Designing a minibinder against an Actinomycetes response regulator

The target is a response regulator transcription factor from Actinomycetes, possibly just one domain of it.

Target sequence: MRPPEPGPAPLTKREIEVLIGMSNGRSNAQIGAELFLSEDTVKTHARRLFRKLGAKDRAQAVAIGLRRGLIR

Starting binder: SDDRLEKLKEKLEEVGRRFGDGLKPYREAVRKVAYLRRSGASDEELYDELDELEEMKFDLGDYKKHYMELRKRLIEEERRRRQ

Predicted complex (target, then binder):
């Protein structure tokens, strides 16, 4: 049975890495260079993590991540 | 110059390494999901495994595409230097 839904779905390791990059002010292109991924693939990870957090954009995603202790 | 060519070669090697390193974990994840489904696991019980599998698939596809693109650039840069 699935647990209650008060929190978001868990982020994958890659989604956390992308969120950390966002919190450090890196663009999707810069995050891609660090991870050796294309910018388009980073955008895919960003869309997935935004959906999981219920965030409408990267600023809100970072705020939620910090508030919930997913990143520092 | 040699600097640009060397940086392309280094990036090509790293992207290729990441692709190769991802193949075995991906195959293992596919086998794990198949085993767990045969054992009666529901999709909800497999959410984390399926989510991770999808991520591996995206990254592997991207590494392969990126490798092909970098190889093309390397060939073009080597051809330019012969002129």

Every structure here is computed, and every change in binding is a prediction drawn from the modelled interface rather than a measurement.

Q: Would a variant with Glu14 to Ile and Tyr63 to Ile bind better or worse than the starting design?

A: Far worse, by prediction. Both original residues rest against the target's Phe36, and Tyr63 also touches Leu37 and hydrogen bonds to the Leu35 backbone. The variant has no reliable docked position. Short, branched isoleucine may lack the reach for this target loop, though neither substitution can be blamed alone.

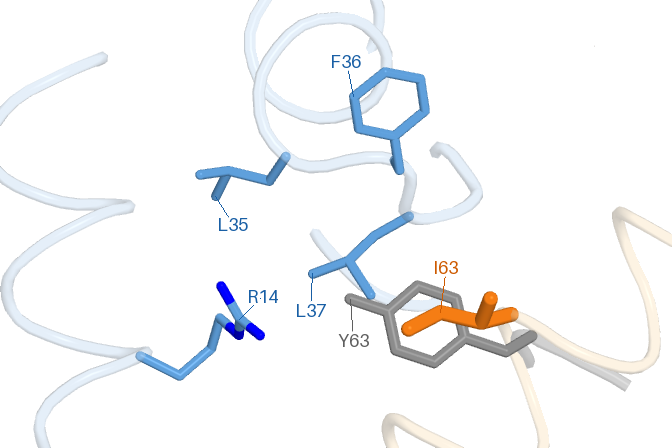
Tyr63 to Ile beside target Arg14, Leu35, Phe36 and Leu37, with the old side chain gray, the new one orange and target residues blue. Dashes in these pictures mark polar contacts in a single prediction; the description keeps to bonds found in a majority of the models.

Q: Assuming an Arg18 to Met variant were built, would it beat the starting design?

A: Probably not; it is predicted to fall short. Arg18, on the binder's first helix, lies against target Phe36 and hydrogen bonds to the Leu35 backbone. The variant's placement is uncertain, but methionine cannot donate that bond, which may explain the loss.

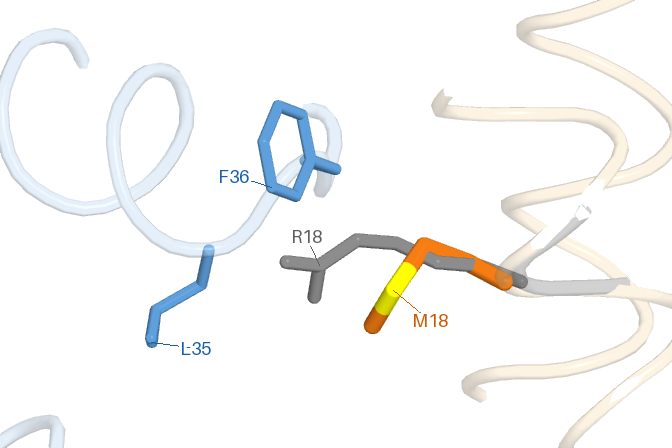
Arg18 to Met, with target Leu35 and Phe36.

Q: What would you expect from Lys24 to Pro?

A: Expect roughly unchanged binding. Neither residue makes lasting contact with the target. Proline often disrupts helices, yet it appears tolerated at this point in the first helix.

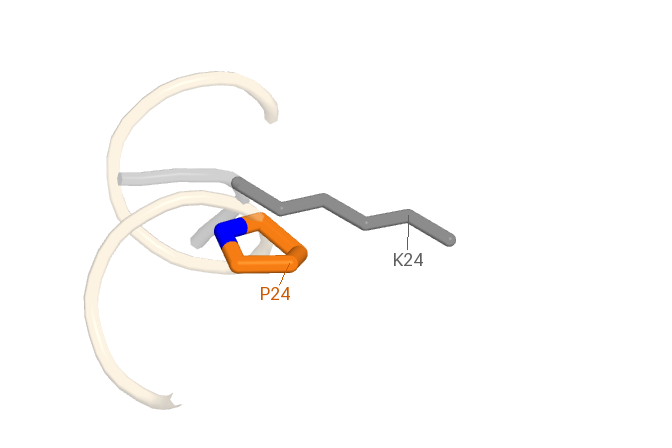
Lys24 to Pro, with no target residue near enough to draw.

Q: Would the variant with Glu14 to Asp and Arg18 to Asn bind the target better or worse than the starting design?

A: Much worse, the prediction says. The long original side chains both meet target Phe36, and Arg18 reaches the Leu35 backbone. With both shortened, no dependable complex emerges. They plausibly fall short of the loop, so keeping a charge or a polar group may not be enough.

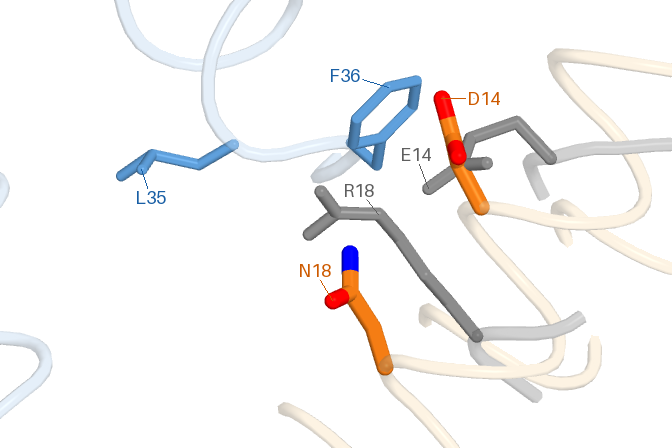
Arg18 to Asn and Glu14 to Asp, with target Leu35 and Phe36.

Q: If an Asp59 to Ser variant were made, would it outdo the starting design?

A: Probably not; weaker binding is predicted. From the binder's second helix, Asp59 forms a salt bridge with target Arg14, hydrogen bonds to His45 and touches Leu37. The serine variant cannot be placed with confidence, and the missing negative charge is a likely cause.

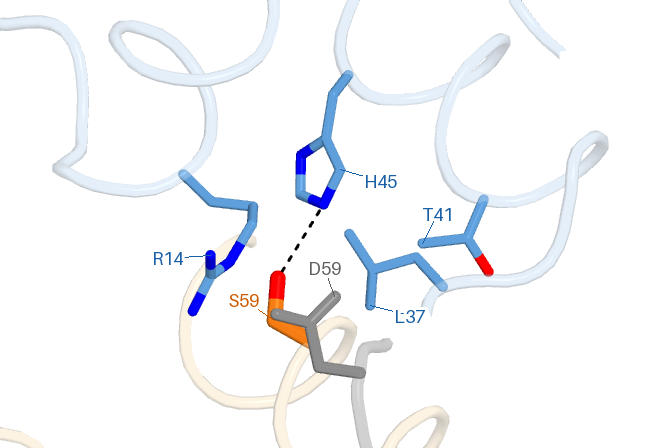
Asp59 to Ser among target Arg14, Leu37, Thr41 and His45.

Q: What would you expect if Asp62 to Asn were tested against the target?

A: Expect far weaker binding. Asp62 nestles against target Leu37, Ser38 and Thr41, hydrogen bonding to the Ser38 backbone and the hydroxyls of Ser38 and Thr41. The variant finds no settled position. Asparagine is nearly the same size but trades an accepting oxygen for a donor and loses the charge, so this site probably needs a carboxylate.

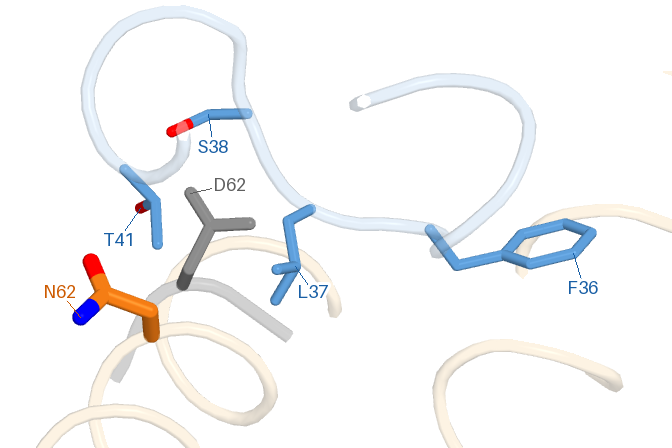
Asp62 to Asn, with target Phe36, Leu37, Ser38 and Thr41.

Q: Would a variant combining Glu6 to Arg, Arg37 to Lys and Asp62 to Ser bind better or worse than the starting design?

A: Worse, in the model, and the docking is again uncertain. Of the original binder residues, only Asp62 steadily touches the target. Serine cannot reproduce its hydrogen bonds to Ser38 and Thr41, making that substitution the main suspect, although the others may contribute.

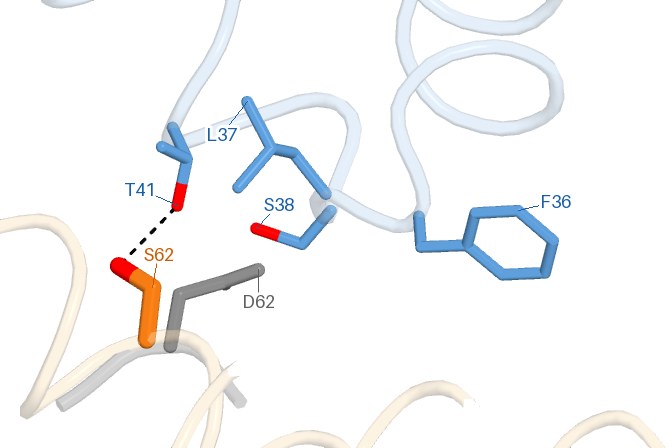
Asp62 to Ser, with target Phe36, Leu37, Ser38 and Thr41.

Q: Suppose a variant carried Asp51 to Glu and Glu55 to Arg. Would it beat the starting design?

A: Probably not; it is predicted to fall far short. Asp51 forms salt bridges with target Arg48 and Lys52, while Glu55 pairs with Arg48 and hydrogen bonds to Thr12. No trustworthy arrangement replaces these contacts. Glu51 keeps its charge, so the likelier trouble is Arg55 facing the target's positive Arg14 and Arg48.

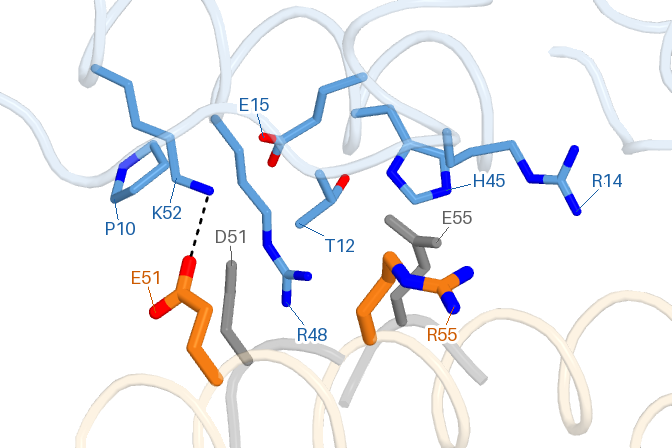
Glu55 to Arg and Asp51 to Glu near target Thr12, Arg14, Glu15, His45, Arg48 and Lys52.

Q: What would you expect from Phe58 to Leu?

A: Expect much stronger binding. Phe58, on the second helix, contacts target Thr44, whereas leucine meets both Thr41 and Thr44. The smaller side chain probably fits this stretch of target helix more snugly than a rigid ring. This variant becomes the current lead.

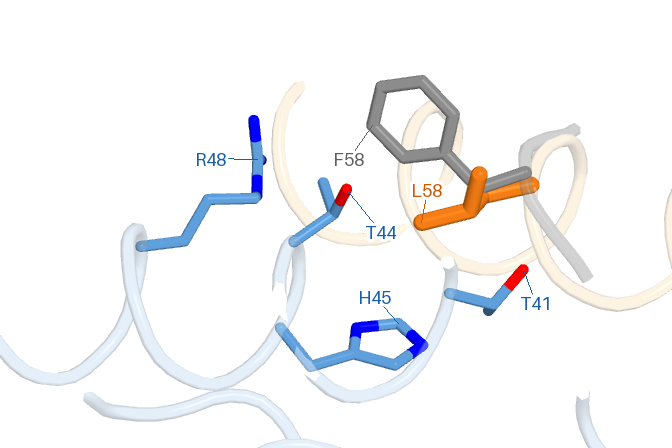
Phe58 to Leu, facing target Thr41, Thr44, His45 and Arg48.

Q: Would a variant adding Lys11 to Ala and Asp51 to Leu bind better or worse than the current lead?

A: Worse, by prediction. Ala11 gives up the lysine's contact with target Phe36. Leu51 only grazes Arg48, where aspartate had salt bridges to Arg48 and Lys52. The binder's His66 gains contact with Leu37, but its Arg18 loses the bond to Leu35. Either substitution could be responsible.

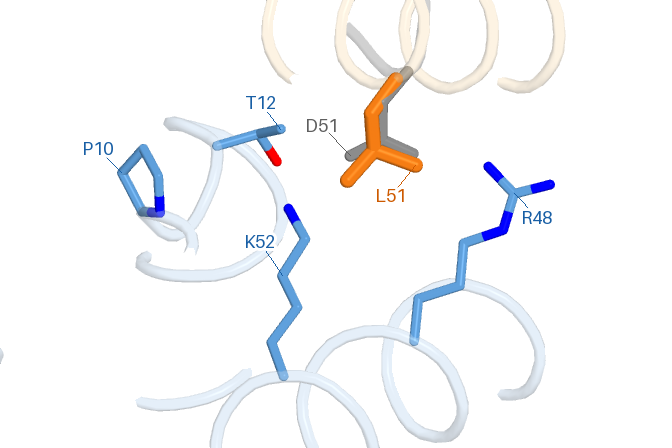
Asp51 to Leu, with target Pro10, Thr12, Arg48 and Lys52.

Q: Built with Asp48 to Glu, Glu52 to Ile and Tyr63 to Leu, would the binder beat the current lead?

A: Probably not; predicted binding drops. Glu48 loosens a contact with target Pro10, and Ile52 loses one with Thr12. Leu63 keeps Phe36 but gives up Leu37 and the tyrosine's hydrogen bonds to Arg14 and the Leu35 backbone. The binder's Val15 and Arg18 also lose contacts with that loop. New contacts at target Pro3 and Pro6 apparently do not compensate.

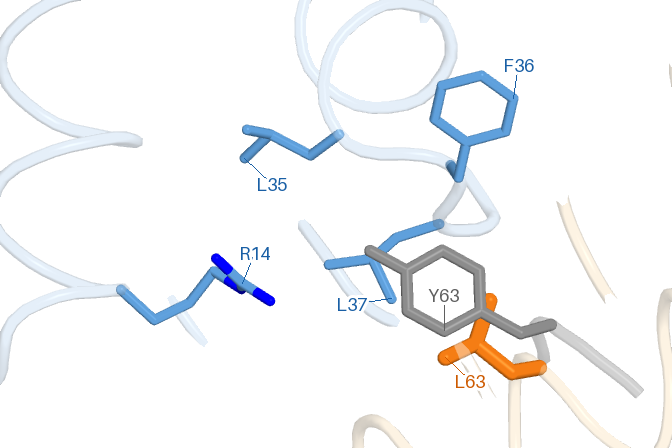
Tyr63 to Leu, with target Arg14, Leu35, Phe36 and Leu37.

Q: What would you expect from Arg18 to Met now that Leu58 is in place?

A: Expect weaker binding again. This time the variant's contacts can be read: methionine still lies against target Phe36, but the bond to the Leu35 backbone is gone. Arginine's polar tip seems worth more than relief from the like charge of target Arg14.

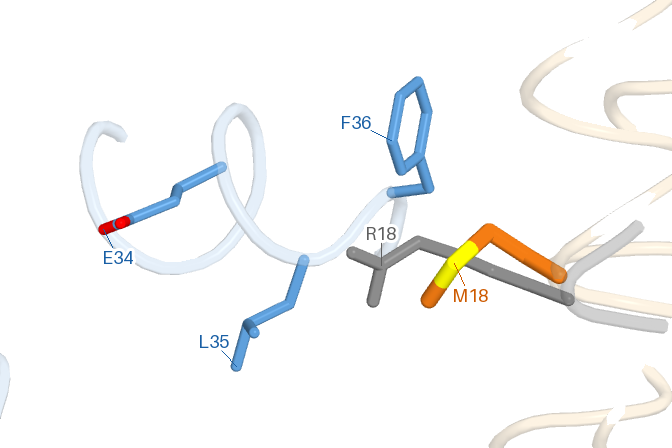
Arg18 to Met, with target Glu34, Leu35 and Phe36.

Q: Would a variant with Glu54 to Asp and His66 to Trp bind better or worse than the current lead?

A: Better, the model predicts. His66 only brushes target Phe36, whereas tryptophan's broad ring lies against both Ala33 and Phe36. Asp54 drops a faint contact with Arg48. The binder's Arg18 gains a salt bridge to Glu17, while it and Tyr63 lose their bonds to Leu35, and Glu55 stops pressing on Thr12. The added nonpolar contact plausibly drives the gain, but tryptophan is not tested alone. Both substitutions join the current lead.

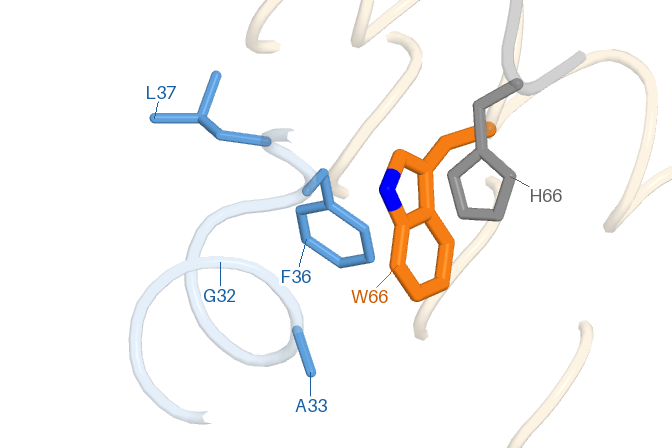
His66 to Trp beside target Gly32, Ala33, Phe36 and Leu37.

Q: Assuming a Val15 to Ile variant were built, would it beat the current lead?

A: Probably not; they are predicted to be even. Both side chains touch target Phe36, and the extra carbon finds no new partner. Valine stays.

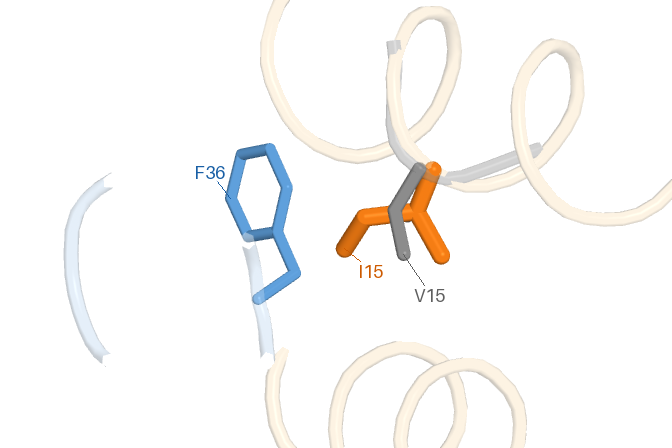
Val15 to Ile, with target Phe36.

Q: What would you expect if Glu55 to Ser were applied?

A: Expect far weaker binding. In the current lead, Glu55 lies along target Thr44, His45 and Arg48, while serine touches only Thr12. The binder's Lys11 also loses Phe36, and its Arg18 loses Glu17, although Asp51 gains a salt bridge to Lys52. Since arginine here also accompanied a large loss, the site probably wants both length and negative charge, despite the nearby target Glu15.

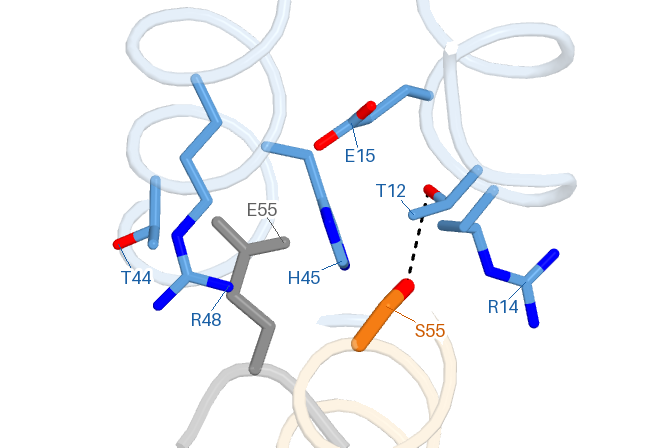
Glu55 to Ser among target Thr12, Arg14, Glu15, Thr44, His45 and Arg48.

Q: Would the variant with Glu44 to Pro and Tyr47 to Arg bind the target better or worse than the current lead?

A: Neither; the prediction is about the same. Glu44 touches and hydrogen bonds to target Met1, and Tyr47 rests on Arg2. Both replacements let go, suggesting that the target's N-terminal tail contributes little. The current lead stands.

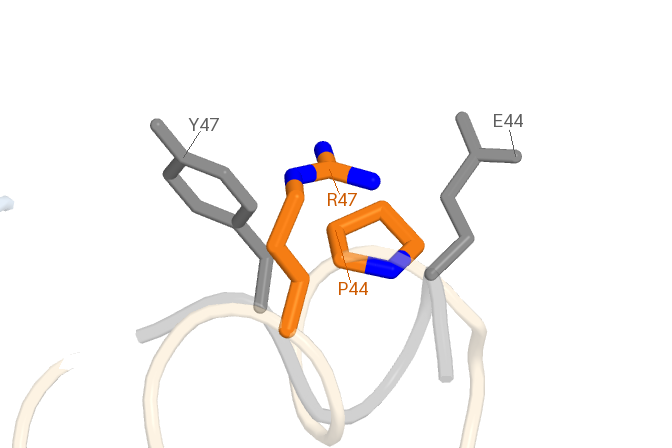
Glu44 to Pro and Tyr47 to Arg, with the old binder laid onto the new pose and no target residue near enough to draw.

Q: Would a variant built with Ser42 to Pro, Tyr47 to Val and Asp51 to Glu beat the current lead?

A: Most likely yes, by prediction. Binder position 42, in a loop, stays clear of the target, and Val47 drops the contact with Arg2. Asp51 had a salt bridge to Arg48. The longer glutamate still lies against Arg48, adds a hydrogen bond involving the backbone there, and forms its salt bridge with Arg51. That reach may explain the gain, though it is not isolated, and it points to Arg55 as the earlier problem. All three substitutions carry forward.

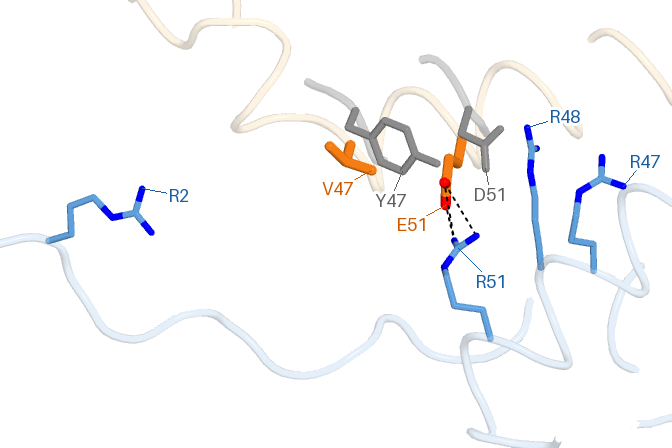
Asp51 to Glu and Tyr47 to Val, with target Arg2, Arg47, Arg48 and Arg51.

Q: What would you expect from Glu52 to Asp?

A: Expect little change in binding. Glu52 rests on target Thr12, while aspartate only skims Thr12 and Lys52. The binder's Leu58 gains contact with Thr41, but Glu55 loses its bond to Thr12 and Asp59 sits less closely on Arg14. These shifts may cancel, and Glu52 stays.

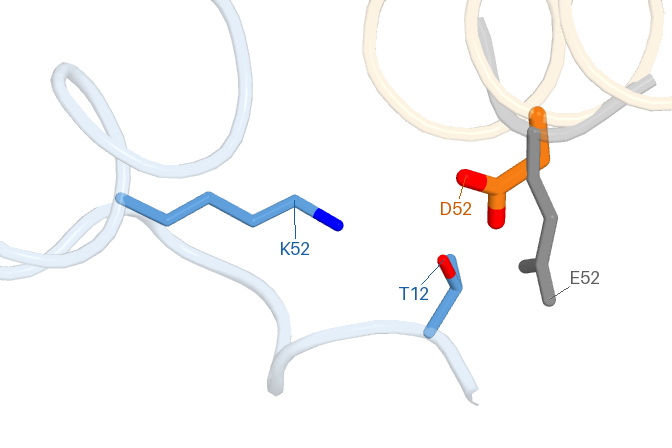
Glu52 to Asp, with target Thr12 and Lys52.

The best design carries Pro42, Val47, Glu51, Asp54, Leu58 and Trp66. It has a confidently modelled interface and is predicted to bind far better than the starting design.

Final binder: SDDRLEKLKEKLEEVGRRFGDGLKPYREAVRKVAYLRRSGAPDEELVDELEELDEMKLDLGDYKKWYMELRKRLIEEERRRRQ

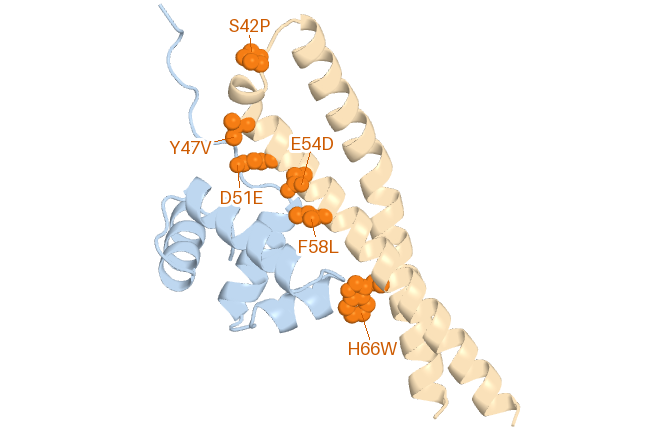
The final complex, with the target pale blue, the binder pale orange and side chains that differ from the start as orange spheres.

So what does this target want? The predictions favor a close wrap around its exposed Phe36, supplied by the binder's Lys11, Glu14, Val15, Arg18, Tyr63, Trp66 and Leu70. Large aromatic side chains appear to suit positions 63 and 66, and valine or isoleucine serves at 15. Position 18 favors arginine, which combines packing with a polar contact to target Leu35 or Glu17.

Along the second helix, the predictions favor acidic side chains: Glu51 toward target Arg51, Asp54 and Glu55 toward Arg48, Asp59 toward Arg14 and His45, and Asp62 toward Ser38 and Thr41. Among them, position 58 prefers leucine to phenylalanine against target Thr44, the clearest predicted gain from a single substitution.

The changes to avoid, on these predictions, are removing or reversing the negative charge at binder positions 55, 59 and 62, even with a lookalike such as asparagine at 62, and shortening several side chains around target Phe36. Contacts with the target's N-terminal tail appear dispensable.